The target is a type II toxin-antitoxin system RelE/ParE family toxin.

Target sequence: MRVFKTRTFQRWAAKSGVTDAMLRDVIAQMERGLIDVDLGGHLYKQRVALPGRGKSGSTRTIIATRFVDVLFFLYGFEKNDRDNISAKELALYRRLAHELLDMNDMQIVAALGKQILTEVSR

Starting antibody Fv, numbered sequentially along each chain: VH: QVQLVQSGAEVKKPGASVKVSCKASGYTFTWYEIHWVRQAPGQGLEWMGYIDPEDGGTNYHQNFKDRVTMTRDTSISTAYMELSRLRSDDTAVYYCARLLALVQYPLGFDPWGQGTTVTVSS VL: DIVMSQSPSSLSASVGDRVTITCKSSQSLLQSYARVNSLAWYQQKPGKSPKLLIYWADSRQSGVPDRFSGSGSGTDFTLTISSLQPEDFATYYCQQDYSGVTFGQGTKLEIK

Predicted starting complex, target first:
Amino acid sequence: MRVFKTRTFQRWAAKSGVTDAMLRDVIAQMERGLIDVDLGGHLYKQRVALPGRGKSGSTRTIIATRFVDVLFFLYGFEKNDRDNISAKELALYRRLAHELLDMNDMQIVAALGKQILTEVSR
Amino acid sequence: QVQLVQSGAEVKKPGASVKVSCKASGYTFTWYEIHWVRQAPGQGLEWMGYIDPEDGGTNYHQNFKDRVTMTRDTSISTAYMELSRLRSDDTAVYYCARLLALVQYPLGFDPWGQGTTVTVSS
Amino acid sequence: DIVMSQSPSSLSASVGDRVTITCKSSQSLLQSYARVNSLAWYQQKPGKSPKLLIYWADSRQSGVPDRFSGSGSGTDFTLTISSLQPEDFATYYCQQDYSGVTFGQGTKLEIK
Repeated sequence: MRVFKTRTFQRWAAKSGVTDAMLRDVIAQMERGLIDVDLGGHLYKQRVALPGRGKSGSTRTIIATRFVDVLFFLYGFEKNDRDNISAKELALYRRLAHELLDMNDMQIVAALGKQILTEVSR
Repeated sequence: QVQLVQSGAEVKKPGASVKVSCKASGYTFTWYEIHWVRQAPGQGLEWMGYIDPEDGGTNYHQNFKDRVTMTRDTSISTAYMELSRLRSDDTAVYYCARLLALVQYPLGFDPWGQGTTVTVSS
Repeated sequence: DIVMSQSPSSLSASVGDRVTITCKSSQSLLQSYARVNSLAWYQQKPGKSPKLLIYWADSRQSGVPDRFSGSGSGTDFTLTISSLQPEDFATYYCQQDYSGVTFGQGTKLEIK
């Protein structure tokens, strides 16, 4: 399964100290069926374990995937800032998930070349 | 199949109004802006404005601001462009077009409607 | 409005020729937050609606033959047809959406 970050997520991850290794751990948990929140519409909210903080730490991620061939990290945030996702935000993320999950190979190559997406190494 | 189907040709007298319809199919109508572009005989493409079908918000080019109204009906996935106080130099083919986007970055217009010929003559 | 200037306004060419059409914008179309130039190229045949060929200056739309390519960044852009086919005789437009929407005046490509 190929895993990608949006540019917005990559900037947040860099600022927040969230590494690709931590993201691979999140993916591994989800592949074992450990889903924190199923938001519907192929969207998931998952906690990211930070060094020295455990799972109740302050960071969460929004993920789009069908668990087949691709997974996208869309957005990251601190728990204290955002306990809930508004109906407006959820509609936006569902629209974004639809766009990303329906991309063909040419569109993925274009998005990677423009640094709109970056790939998480295996 | 994603398509935009426009209403038929119109013949109008100077001073009248015309309302062109644009019916969308094959995608979620409210997720993409509908733009209107006209082309006078033998001339290039002239952008008129757009509507966001999600909230009905509009943005009109200054040249049309006083005479154009763009609306939509989300229950039938249809956008409308009405041009009032018609003149002979409003004789043109009027196109609707969907603004395609990837990861919220615009690509361009795809698809276009087939065009609606509006003839303004005495 | 951002002014889009195409060159040439028309040209004659033969099947098999390599054709180059240029487009200049009055300001940079390069987005600061990504490597995206907000520039598209369209083909329009007589009596038909325009067809999207190239987006982001150099990315080919699905279903467009690989003889069509786009290049350039900032203010200077080029559409190239590597080996002209009979169906390629048309008018070509560049278009920006960096700020508002404007089209170039068009380039008519005719059979020689």

Nothing here has been tested at the bench: the structures and all changes in binding are a model's predictions.

Q: The starting design has no reliably modelled position on the target, so its contacts are unknown. What comes of mutating light tyrosine 55 to histidine, in the framework?

A: Predicted affinity is lower, and the starting design remains the parent sequence, on which the next mutant is built. The mutant cannot be placed reliably either, so no contact explains the result.

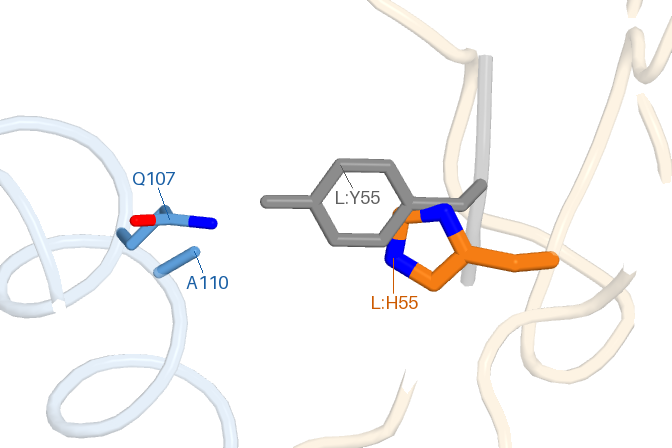
Light tyrosine 55 to histidine near target Gln107 and Ala110, with the old side chain gray, the new one orange and target residues blue. Throughout, dashed lines are the polar contacts of just the one model drawn; the text follows the consensus of the predictions, so the two can differ.

Q: What about light tyrosine 55 to leucine, which replaces the same ring with a branched hydrocarbon?

A: This too is computed to be unfavorable. The binding geometry stays uncertain, but the two mutants hint that neither a small polar ring nor hydrophobicity alone substitutes for tyrosine.

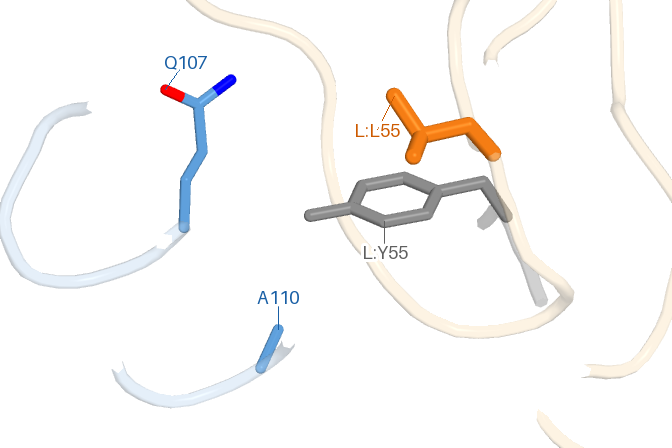
Light tyrosine 55 to leucine, beside target Gln107 and Ala110.

Q: Heavy Leu102 sits in CDR-H3, its partners unknown. How does heavy leucine 102 to histidine fare?

A: The mutation is predicted to diminish binding. The position may prefer a nonpolar side chain, though there is no dependable structure to check this against.

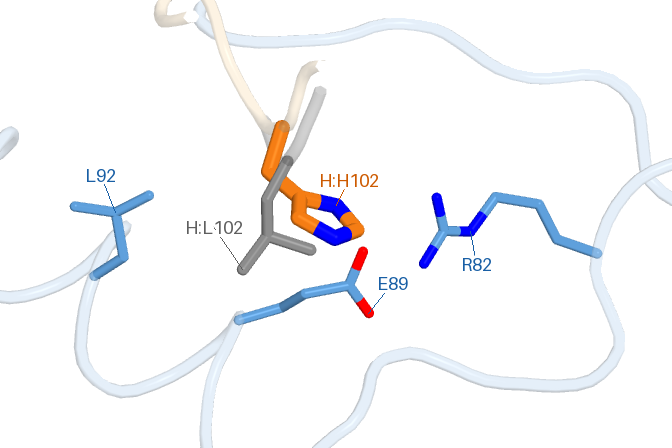
Heavy leucine 102 to histidine, with the old binder overlaid on the new pose and target Arg82, Glu89 and Leu92 drawn.

Q: Heavy Tyr32, in CDR-H1, also has no assignable contacts. What follows from heavy tyrosine 32 to valine?

A: The mutant is expected to be a weaker binder, so the parent sequence stands. Its placement is too uncertain to show why.

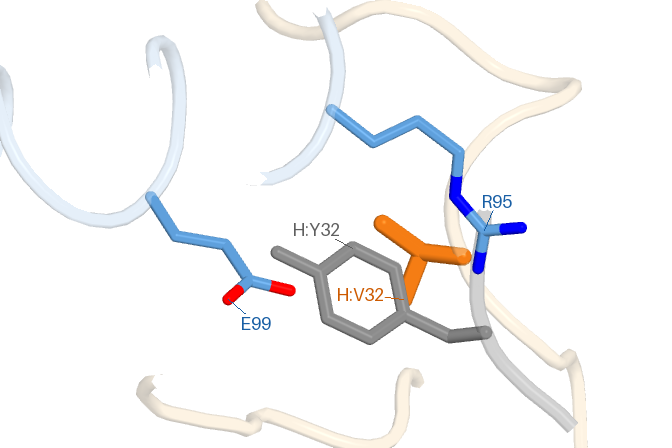
Heavy tyrosine 32 to valine, with target Arg95 and Glu99.

Q: Light aspartate 58 to glutamate lengthens an acidic side chain in CDR-L2, again without known partners. Does one extra carbon matter?

A: It does, and predicted affinity is lower. Since the charge is unchanged, reach or flexibility may be responsible, but the complex remains unresolved.

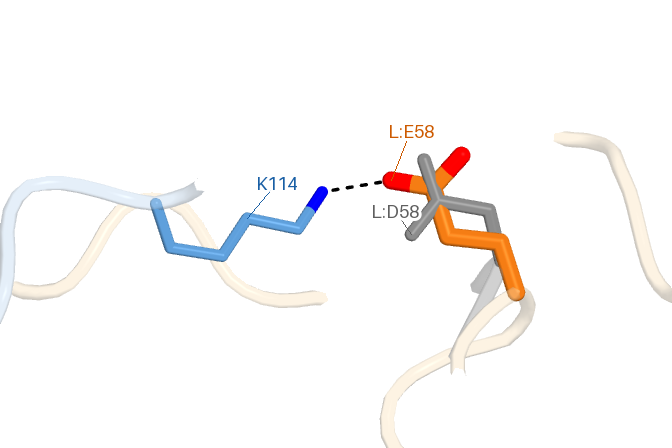
Light aspartate 58 to glutamate, with target Lys114.

Q: Heavy tryptophan 31 to valine shrinks a bulky CDR-H1 residue whose contacts are likewise unclear. What is the effect?

A: The mutation is predicted to boost binding and joins the parent sequence. The antibody now takes a credible position, in which heavy Val31 rests against target His98 and makes a backbone hydrogen bond with target Arg95. Both lie in a helix, and the smaller side chain plausibly lets the loop approach it more closely than tryptophan allows.

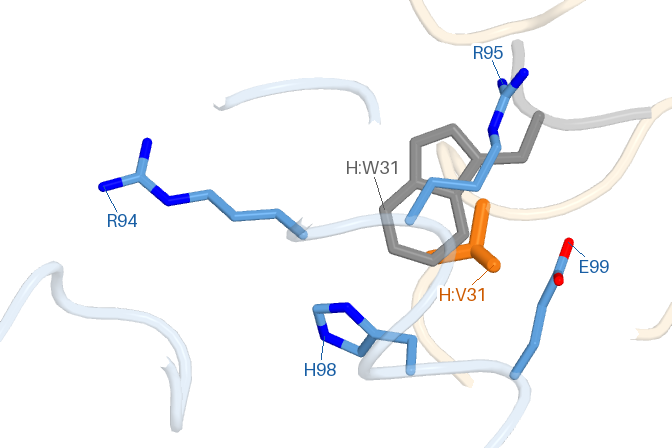
Heavy tryptophan 31 to valine, among target Arg94, Arg95, His98 and Glu99.

Q: Light Tyr33, in CDR-L1, lies against target Arg7 and shares a backbone hydrogen bond with it. What does light tyrosine 33 to aspartate do?

A: Predicted affinity is much higher, and this mutant becomes the parent sequence. Light Asp33 keeps the hydrogen bond and gives up the packing. Over in CDR-H3, heavy Gln104 gains contact with target Leu96 and a backbone hydrogen bond with target Glu99. A negative charge probably suits the neighbourhood of the arginine, although no salt bridge appears, and the heavy-chain gains suggest that the whole antibody sits better.

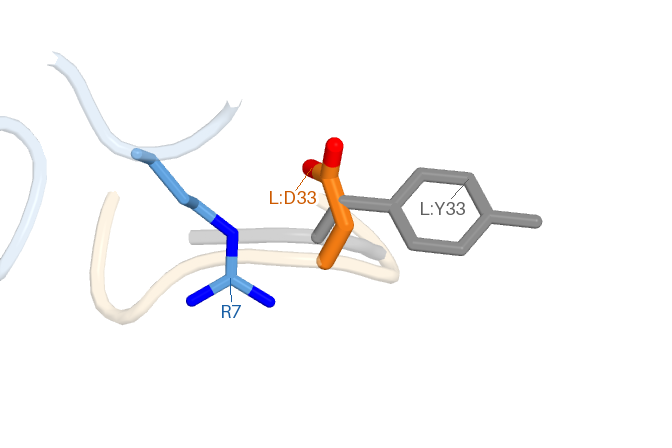
Light tyrosine 33 to aspartate, next to target Arg7.

Q: In this parent sequence, light Tyr55 leans on Ala110 in a target helix. How does light tyrosine 55 to methionine compare?

A: It is computed to be unfavorable. Light Met55 touches target Gln107 instead. Heavy Tyr32 gains a hydrogen bond to target Asp102 and heavy Glu54 a salt bridge with target Arg95, while heavy Val103 loses target Leu100. The added polar contacts apparently do not make up for the lost nonpolar packing.

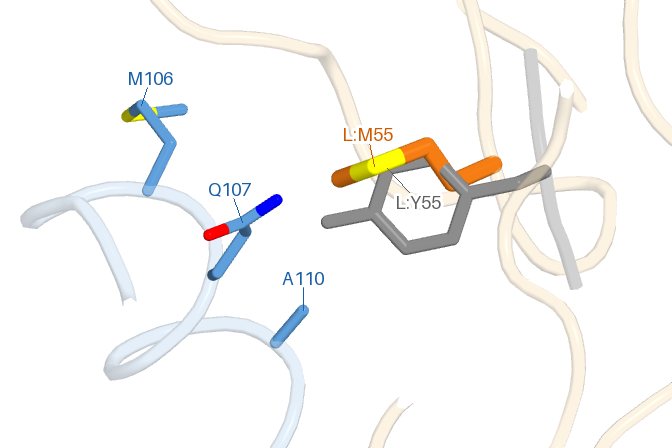
Light tyrosine 55 to methionine, with target Met106, Gln107 and Ala110.

Q: Heavy Thr30, in CDR-H1, has a backbone hydrogen bond with target Arg95. What happens when heavy threonine 30 to glycine removes its side chain?

A: Predicted affinity is about the same, and the parent sequence keeps threonine. The hydrogen bond survives, as a main-chain bond can without a side chain. Heavy Gln104 loses its contact with target Leu96 at no evident cost.

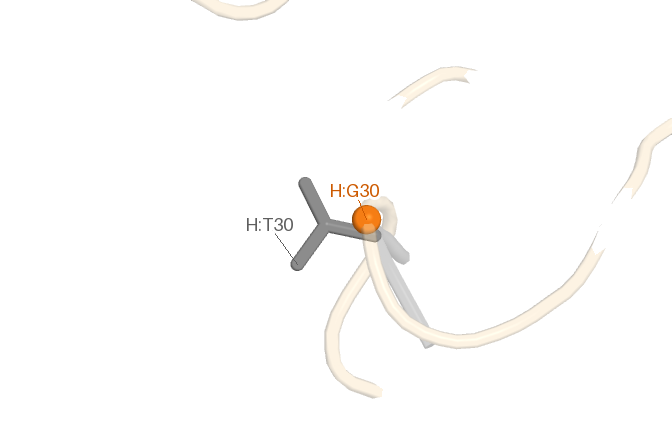
Heavy threonine 30 to glycine, with no target residue near enough to draw.

Q: Heavy Tyr32 now rests against target Glu99. What does heavy tyrosine 32 to phenylalanine reveal about its hydroxyl group?

A: The mutation is computed to be roughly neutral and is not kept. Heavy Phe32 makes the same contact, which suggests that the hydroxyl adds little.

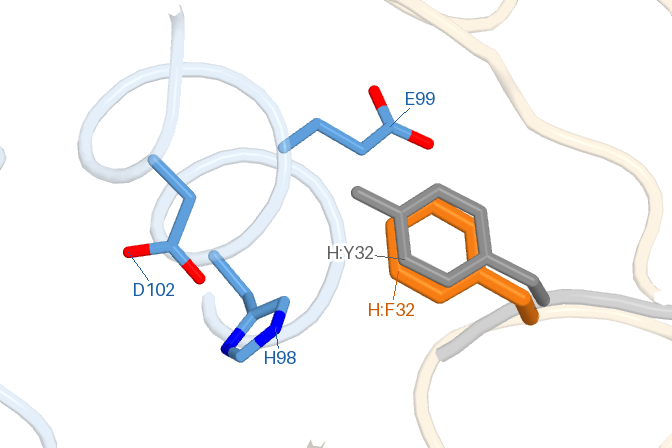
Heavy tyrosine 32 to phenylalanine, with target His98, Glu99 and Asp102.

Q: And heavy tyrosine 32 to asparagine, which swaps the ring on target Glu99 for a short amide?

A: Again predicted binding hardly changes, and tyrosine stays. Heavy Asn32 has no lasting contact with the target, and heavy Thr28 parts from target His98. The ring therefore seems dispensable in this parent sequence. The earlier penalty for valine could reflect its branched shape or the different parent sequence.

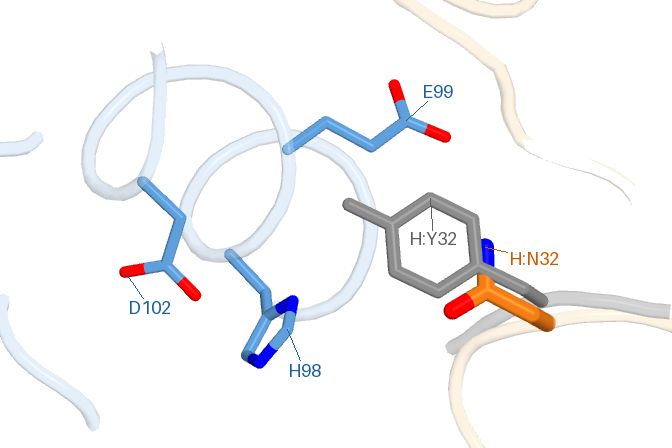
Heavy tyrosine 32 to asparagine, with target His98, Glu99 and Asp102.

Q: Light Arg35, in CDR-L1, lies along target Lys114 and Gln115. What results from light arginine 35 to isoleucine?

A: The mutant is expected to be a comparable binder and is not carried forward. Light Ile35 touches target Arg7, Lys114 and Ile116. Meanwhile light Asp33 loses its hydrogen bond with target Arg7, and light Val36 its contact with target Ile116. The gains and losses may simply cancel.

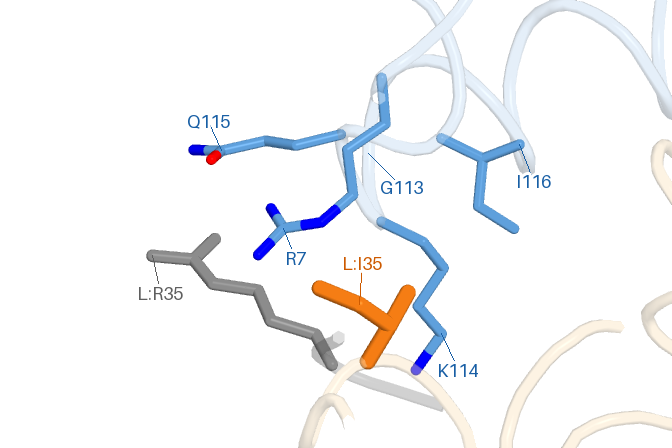
Light arginine 35 to isoleucine, among target Arg7, Gly113, Lys114, Gln115 and Ile116.

Q: Light tyrosine 55 to glycine deletes the side chain that meets target Ala110. How does the interface respond?

A: Predicted affinity is lower. Light Gly55 makes no persistent target contact, and other contacts shift. Heavy Leu102 trades target Glu99 for Gln107, heavy Val103 reaches target Leu117, light Trp56 reaches target Ala111, and light Val36 loses target Ile116. With histidine, leucine and methionine also disfavored, the likely lesson is that tyrosine's broad ring fits this spot particularly well.

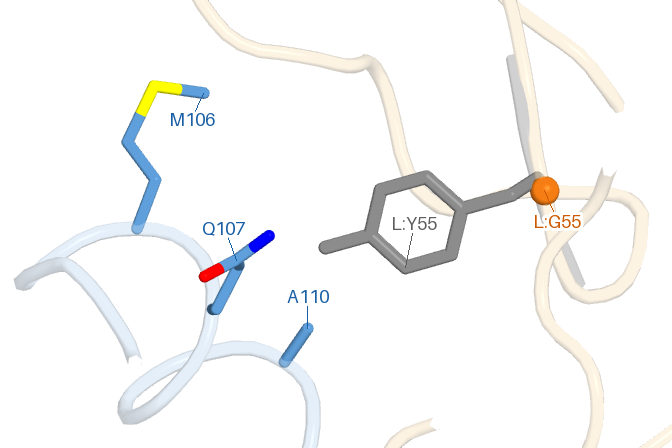
Light tyrosine 55 to glycine, with target Met106, Gln107 and Ala110.

Q: In the parent sequence, heavy Leu102 touches target Glu99 and Met103. What comes of heavy leucine 102 to isoleucine, which moves the branch closer to the backbone?

A: The mutation is computed to be favorable and enters the parent sequence. Heavy Ile102 stays on Met103, in a target loop, and contacts target Gln107 in place of Glu99. Size and hydrophobicity are nearly unchanged, so shape is the probable cause. The histidine result also fits a preference for nonpolar packing here.

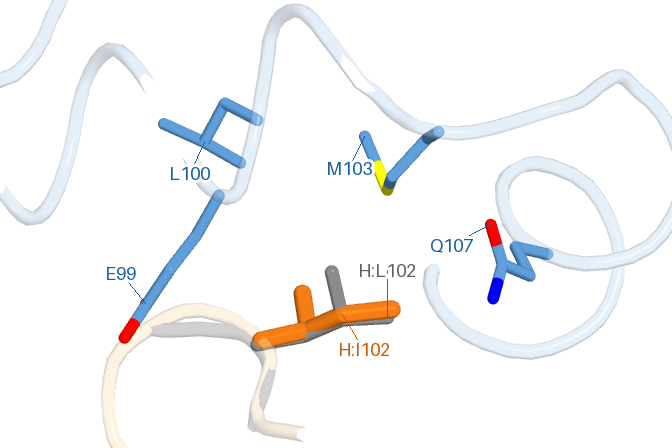
Heavy leucine 102 to isoleucine, among target Glu99, Leu100, Met103 and Gln107.

Q: Heavy Thr30 now only grazes target Arg95. What does heavy threonine 30 to glutamate do by adding a negative charge?

A: Predicted affinity is essentially unchanged, so threonine remains. Heavy Glu30 makes a backbone hydrogen bond with target Arg95 but no salt bridge. As with glycine, the side chain seems to matter little.

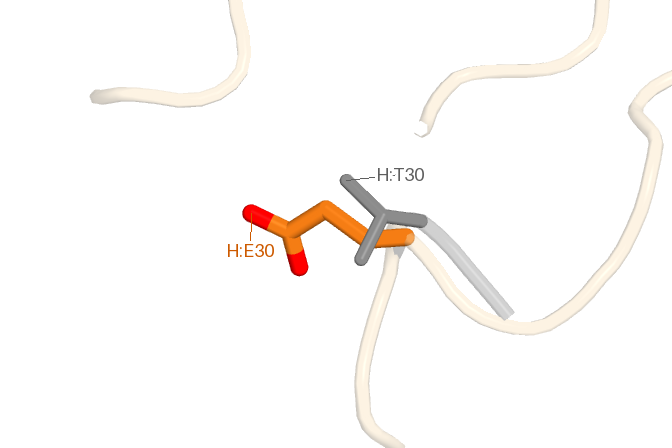
Heavy threonine 30 to glutamate, with no target residue within drawing distance.

Q: Heavy Tyr105, in CDR-H3, sits against target Ile116. How does heavy tyrosine 105 to leucine turn out?

A: It is predicted to leave binding much as it is, and the parent sequence stands. Heavy Leu105 still meets target Ile116, so an aliphatic side chain seems able to do the ring's job. Elsewhere, light Asp33 gains a salt bridge with target Arg11 and heavy Ile102 loses target Gln107.

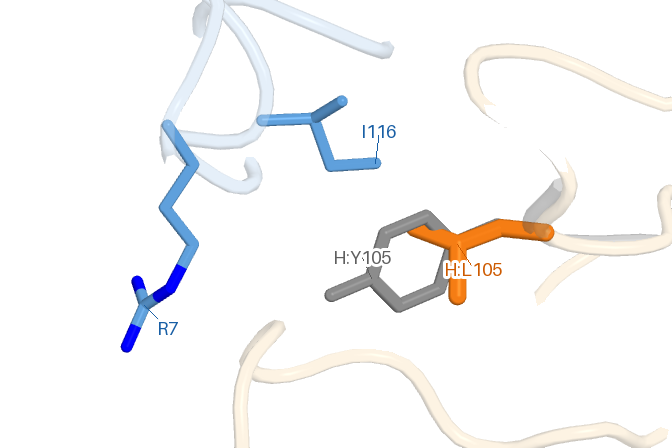
Heavy tyrosine 105 to leucine, with target Arg7 and Ile116.

The best design overall carries heavy tryptophan 31 to valine, light tyrosine 33 to aspartate and heavy leucine 102 to isoleucine. It is expected to be a far stronger binder than the start, and its interface is modelled with moderate confidence.

Final sequence: VH: QVQLVQSGAEVKKPGASVKVSCKASGYTFTVYEIHWVRQAPGQGLEWMGYIDPEDGGTNYHQNFKDRVTMTRDTSISTAYMELSRLRSDDTAVYYCARLLAIVQYPLGFDPWGQGTTVTVSS VL: DIVMSQSPSSLSASVGDRVTITCKSSQSLLQSDARVNSLAWYQQKPGKSPKLLIYWADSRQSGVPDRFSGSGSGTDFTLTISSLQPEDFATYYCQQDYSGVTFGQGTKLEIK

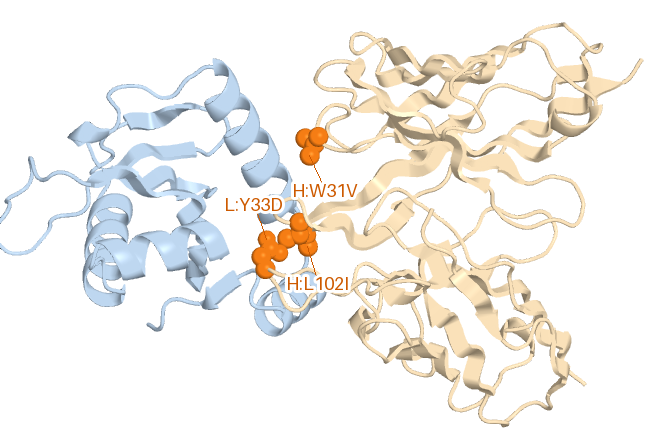
The whole final complex, with the target pale blue, the binder pale orange and side chains that differ from the start as orange spheres.

Against the target's helical stretch from Arg95 to Leu100, the predictions favor a compact valine over tryptophan at heavy 31. Around it, heavy Asp52 forms a salt bridge with target Arg95, while heavy Val103 and Gln104 cover target Leu100 and Leu96 and make backbone hydrogen bonds with target Glu99, though no mutant tests these three antibody residues. Beside target Met103 and Gln107, heavy 102 does best with a nonpolar side chain, isoleucine ahead of leucine.

On the light chain, the predictions favor aspartate at 33 near target Arg7, tyrosine at 55 against target Ala110, and the short acid Asp58, which pairs with target Lys114. Light Trp56, also untested, spreads across target Ala110, Ala111, Lys114 and Ile116.

Heavy 30, heavy 105 and light 35 tolerate the replacements tried, and heavy 32 accepts phenylalanine or asparagine. The predictions argue against replacing light Tyr55 and, on the less certain evidence of the starting design, against histidine at heavy 102, valine at heavy 32 and glutamate at light 58.